# Side-chain requirements of a minibinder against the DnaJ J domain

The target was the J domain of the chaperone protein DnaJ from Rickettsia conorii: NYYQILGVSKTASQADLKKAYLKLAKQYHPDTTDAKDAEKKFKEINAAYDVLKDEQKRAAYDRLG

The starting design was a 94-residue minibinder: SDEDEDDFYLRISMRIKGSKERLRMEMSFKDGKITIEFGKNKKYGEELFKKVKKITPKATLDKKTNTITVEKPTEKVVDAVFDAYTSIVSEAVN

In silico complex, binder last:
Amino acid sequence: NYYQILGVSKTASQADLKKAYLKLAKQYHPDTTDAKDAEKKFKEINAAYDVLKDEQKRAAYDRLG
Amino acid sequence: SDEDEDDFYLRISMRIKGSKERLRMEMSFKDGKITIEFGKNKKYGEELFKKVKKITPKATLDKKTNTITVEKPTEKVVDAVFDAYTSIVSEAVN
Repeated sequence: NYYQILGVSKTASQADLKKAYLKLAKQYHPDTTDAKDAEKKFKEINAAYDVLKDEQKRAAYDRLG
Repeated sequence: SDEDEDDFYLRISMRIKGSKERLRMEMSFKDGKITIEFGKNKKYGEELFKKVKKITPKATLDKKTNTITVEKPTEKVVDAVFDAYTSIVSEAVN
């Protein structure tokens, strides 16, 4: 669930999505952690944000639930 | 302010999908200026520059330092450039 990955509600605004993404990207930045899980988490965060930041992709995602 | 909309920094260091190469890029917004350094990743950096130039004609590219700069961007421009930056990252690593 992309909203859960970003730690925001399904009703999050675009501003909320950007803030959540930046917070998590700084937290799980691969260069600042030595865990392979950090890179996997970073990829998940990027994938979620890429879909939810685009209103058309977001609407499609919400429909397929 | 209540968020880092004035200043932020986001460095990417991730393996490019299907490659042994890494995407290493940095975006910052500080002192009223966007700076994006794309280092050795010229393909992605130049693709990103084309996107940023469409967002604002004020975008410049310094090929000696592999750096994109936007002086005194509006908040709307900062957000749009950030979206372009993260889209290039997603394209490269997914």

The site spanned a helical face of the target, where Y21, L22, F42 and Y49 lay among charged residues, and the loop around H29. The binder met it with strand 1 and helix 2. None of these binders was made or assayed, and all structures and binding effects are predictions. Each mutant was built from, and compared with, the best design so far, called the incumbent.

## Strand 1 at position 14

Binder M14 rested against target E39, F42 and K43, and M14K replaced it with lysine. Predicted binding was greatly reduced. No reliable binding mode emerged, possibly because a charge was poorly accommodated beside the target's F42 ring.

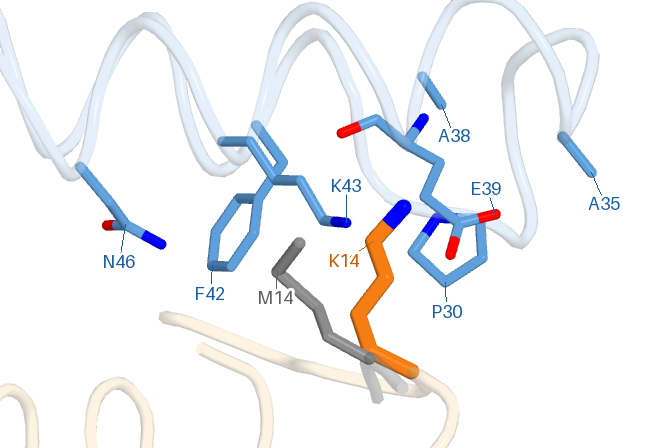
M14K near target E39, F42 and K43, with the old side chain in gray, the new one in orange and target residues in blue. Each close-up shows one of several predicted models, with close polar atoms joined by dashes; only those that persist from model to model count as bonds in the text.

M14E put the opposite charge in that place, together with F82A in helix 2, where phenylalanine had touched target K18, Y21, L22 and Y49. This mutant came out far behind in the prediction and could not be placed with confidence. Burying a charge or removing the ring could each have been responsible.

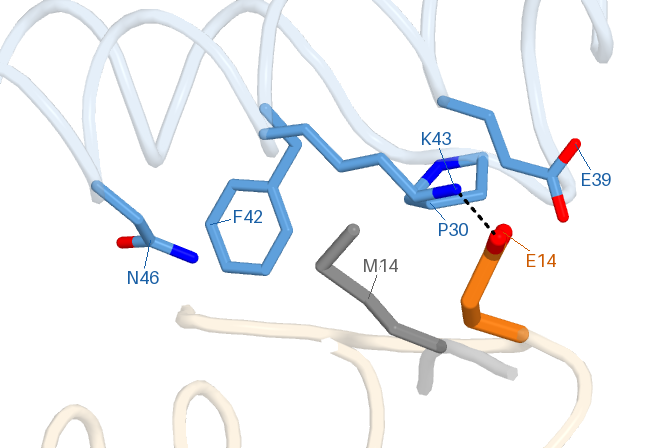
M14E with target E39, F42 and K43.

M14I offered the same patch a branched hydrophobic residue. Predicted binding was essentially unchanged, and methionine stayed. Isoleucine still reached target E39, F42 and K43, suggesting that nonpolar character mattered more here than exact shape.

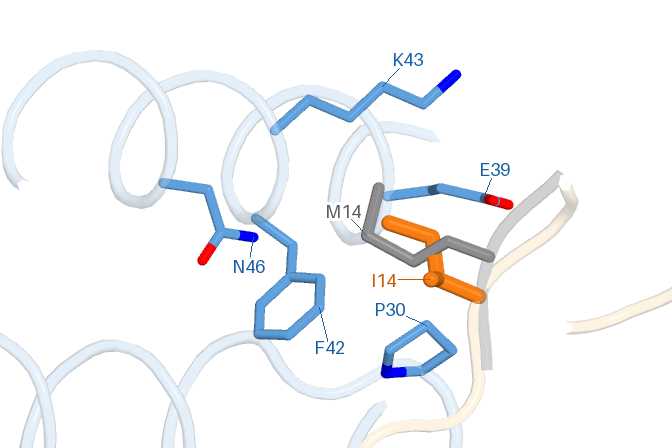
M14I beside target E39, F42 and K43.

## Helix 2 and the C terminus

D79Q neutralized a binder aspartate that formed a salt bridge with target K18. The change was predicted to be tolerated, without advantage, and was not kept. Glutamine hydrogen-bonded to target Y49 instead, while binder N94 gained contact with target K43, perhaps offsetting the lost ion pair.

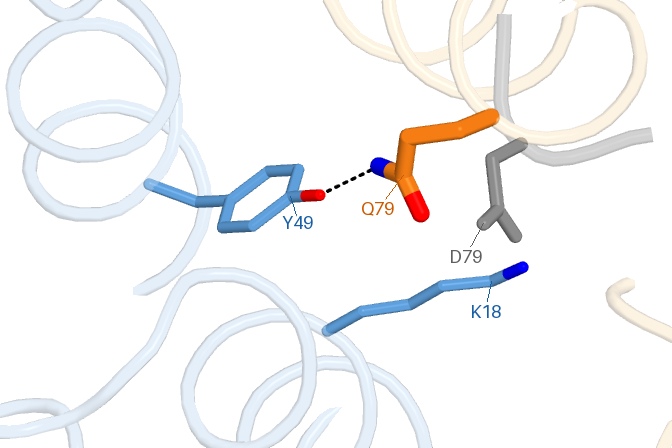
D79Q with target K18 and Y49.

Binder D83 lay against target K53 and shared a backbone hydrogen bond with it. With D83N, the modelled interaction got stronger, and this mutant became the incumbent. Asparagine preserved those contacts and added a hydrogen bond to target Y49. Its amide can donate as well as accept hydrogen bonds, which may explain the gain.

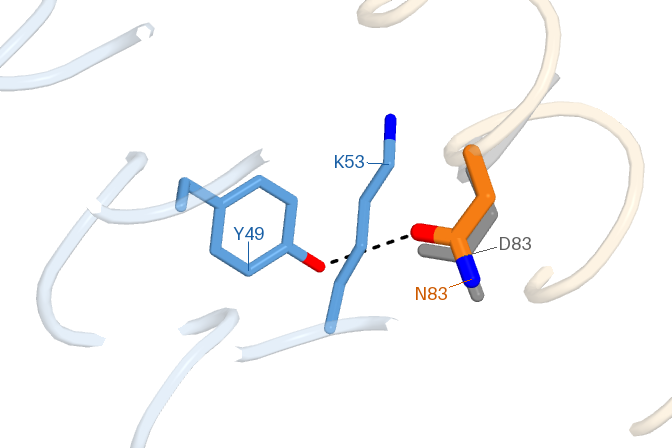
D83N with target Y49 and K53.

V89A shortened a binder side chain that only grazed target F42 and N46. Predicted binding was reduced, so valine remained. Alanine made no persistent contact with the target, suggesting that even marginal coverage of this patch was useful.

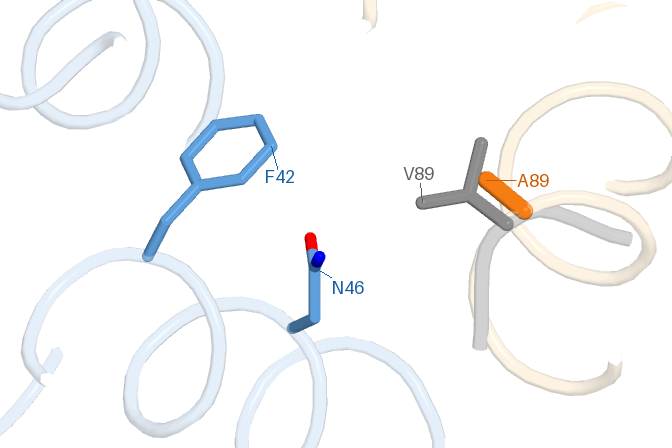
V89A near target F42 and N46.

S90N lengthened a binder residue that sat against target D50. It came out ahead in the prediction and joined N83 in the incumbent. Asparagine lay against target N46 and D50 and hydrogen-bonded to both D50 and the backbone of A47. Binder N94 also settled onto target K43, bonding to its backbone. The longer amide apparently reached partners that serine could not.

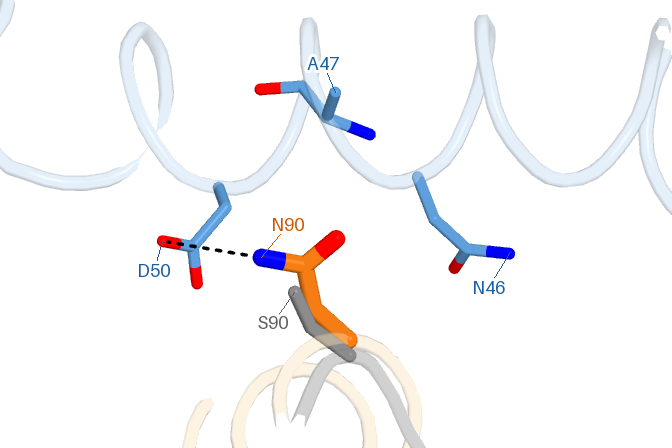
S90N with target N46, A47 and D50.

N94V then replaced that terminal asparagine, with its hold on target K43, by a nonpolar residue. The change was predicted to be severely damaging. Valine still touched K43 but lacked the hydrogen bond to its backbone, a bond that had probably anchored the binder's end.

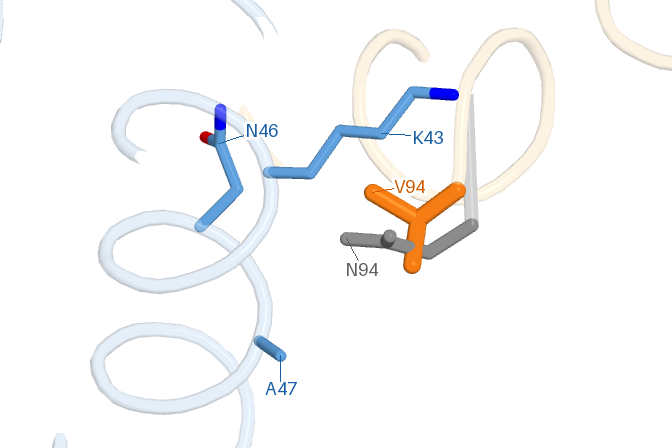
N94V near target K43, N46 and A47.

N90K exchanged the binder amide engaging target N46, A47 and D50 for a long cationic side chain. The modelled interaction got much weaker, and no dependable arrangement of the complex was found. Although lysine might have paired with target D50, size and hydrogen-bond geometry seemed to matter more than complementary charge.

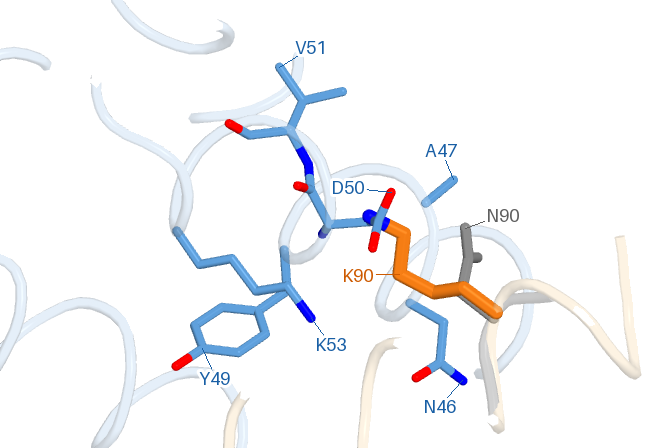
N90K laid onto the earlier design's pose, with target N46, A47 and D50.

N83L and T86N were made together. Binder N83 had bonded to target Y49 and K53, while T86 had touched target Y21 and Y49 and bonded to K53. The pair fell far behind in the prediction. The binder shifted, placing L83 against target K18, Y21, L22 and Y49 and bonding N86 to target Y21, while binder F8 and L10 lost earlier contacts. Losing the polar links to target K53 may have permitted the slide, but neither change was examined alone.

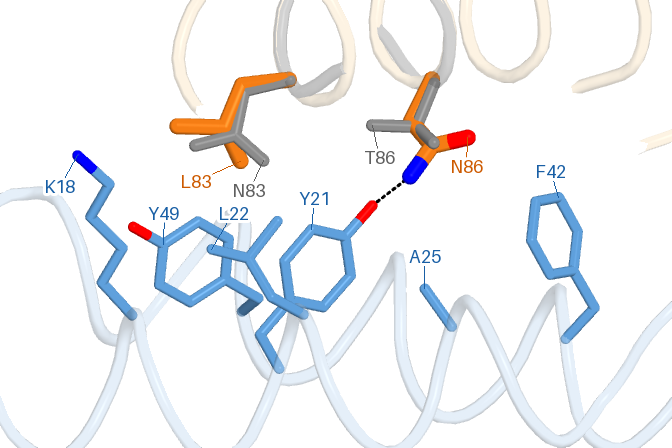
N83L and T86N with target K18, Y21, L22 and Y49, the old binder laid onto the new pose.

## The strands and the flanks of the site

Binder R11 leaned on target H29, shared a backbone hydrogen bond with it and formed a salt bridge with target D31. R11K left predicted binding about the same, and arginine was retained. Lysine reproduced all these contacts, so either cation appeared adequate.

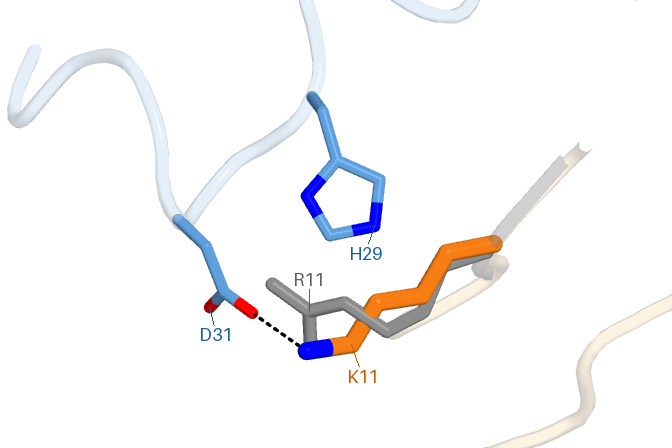
R11K with target H29 and D31.

S13Y enlarged a binder residue that brushed target H29 and P30, while N94D put a charge on the residue bonded to target K43. Predicted binding dropped sharply. Y13 only skimmed target P30, D94 had no lasting target contact, and binder N90 lost its hydrogen bond to target D50. Aspartate's inability to donate a side-chain hydrogen bond would fit the N94V result, although the tyrosine may also have contributed.

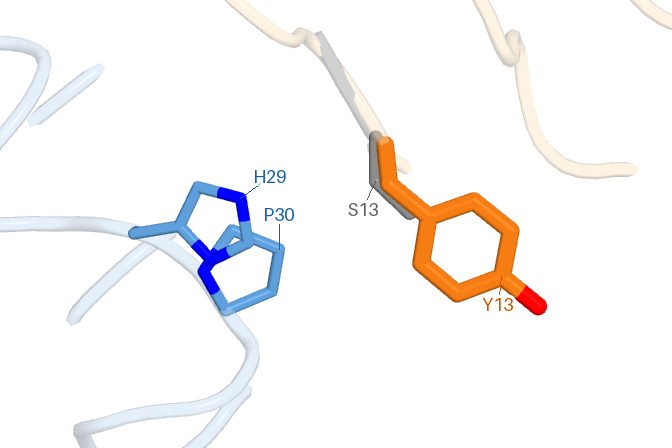
S13Y beside target H29 and P30.

S13N changed the same lightly engaged serine, and N83Y replaced the binder amide bonded to target Y49 and K53. The combination was predicted to be advantageous, and both changes entered the incumbent. N13 scarcely reached target P30. Y83 gave up the bond to target Y49, kept the K53 contacts, and added packing and a hydrogen bond with target D54. That longer reach was a plausible cause, though its effect was not separated from that of S13N.

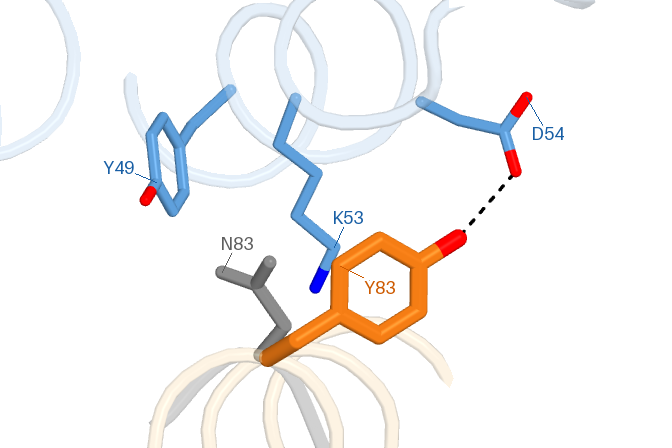
N83Y with target Y49, K53 and D54.

R22G removed a strand 2 side chain that formed a salt bridge with target E39, and Y83F took the hydroxyl from the binder tyrosine engaging target K53 and D54. The modelled interaction became far weaker. G22 made no stable target contact, and the binder moved, bringing F83 onto target K18, Y21, L22 and Y49. The resemblance to the leucine mutant suggested that a purely nonpolar residue at 83 favored this other patch, but the lost salt bridge or a more flexible strand could also have been responsible.

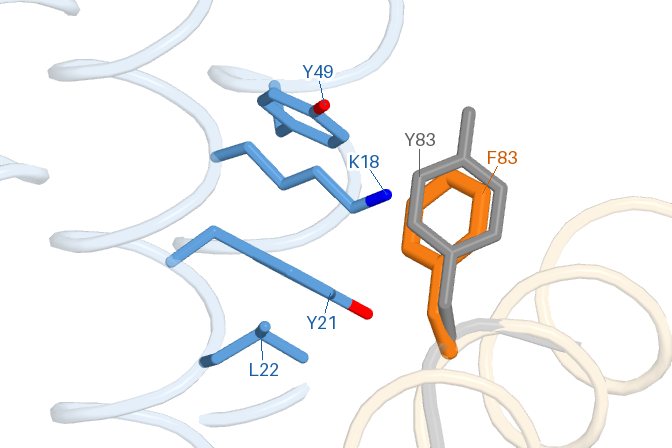
Y83F with target K18, Y21, L22 and Y49, the old binder laid onto the new pose.

M25A trimmed a strand 2 residue with no regular target contact, and Y83D restored the starting aspartate where tyrosine had met target K53 and D54. This mutant came out far behind in the prediction. A25 remained unengaged, D83 kept only the backbone hydrogen bond to target K53, and binder L10 lost contact with target L22. Both the missing D54 contacts and disturbed packing within the binder were possible causes.

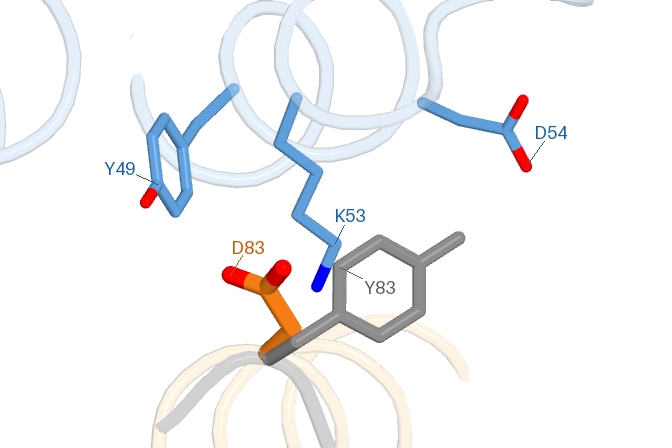
Y83D with target Y49, K53 and D54.

## Helix 2 at position 87

S87D placed a carboxylate where the binder's serine had hydrogen-bonded to target K53. It was predicted to be highly damaging. Aspartate formed a salt bridge with K53 but sat close to target D50, and repulsion probably outweighed the new pairing. Binder Y83 also lost its hold on target D54, and binder R15 its backbone hydrogen bond to target E39.

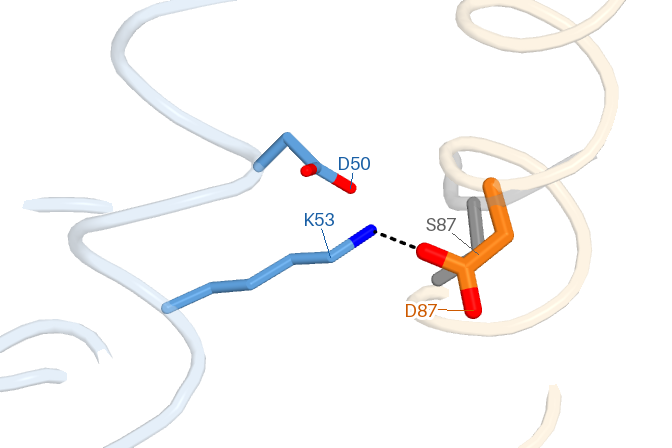
S87D with target D50 and K53.

## The interface as a whole

The best design carried S13N, D83Y and S90N relative to the start, and its predicted binding was greatly improved. Its sequence was: SDEDEDDFYLRINMRIKGSKERLRMEMSFKDGKITIEFGKNKKYGEELFKKVKKITPKATLDKKTNTITVEKPTEKVVDAVFYAYTSIVNEAVN

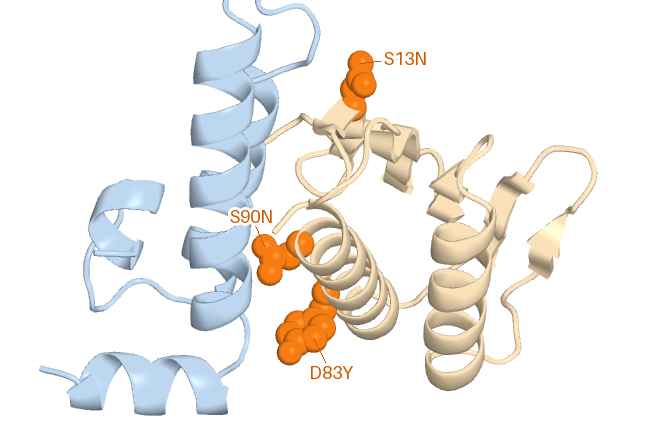
The whole final complex, with the target in pale blue, the binder in pale orange and side chains that differ from the start as orange spheres.

The predictions favored a binder whose hydrophobic F8, L10, I12, M14 and F82 covered the target's Y21, L22, F42 and Y49. Of these binder positions, only 14 was varied alone, and it accepted methionine or isoleucine. Around this core, they favored neutral hydrogen-bonding side chains: tyrosine at 83 reaching target D54, threonine at 86 and serine at 87 engaging target K53, and asparagines at 90 and 94 bonding to the target's backbone. Valine was preferred to alanine at 89, whereas position 11 accepted lysine and position 79 glutamine.

They disfavored charge at binder position 14, aspartate at 87, lysine at 90 and loss of the amide at 94. Purely nonpolar residues at 83, and removal of the F82 or R22 side chains, also looked unfavorable, though only in paired changes. A nearby opposite charge on the target was not, in these models, sufficient reason to replace a well-placed neutral hydrogen bond.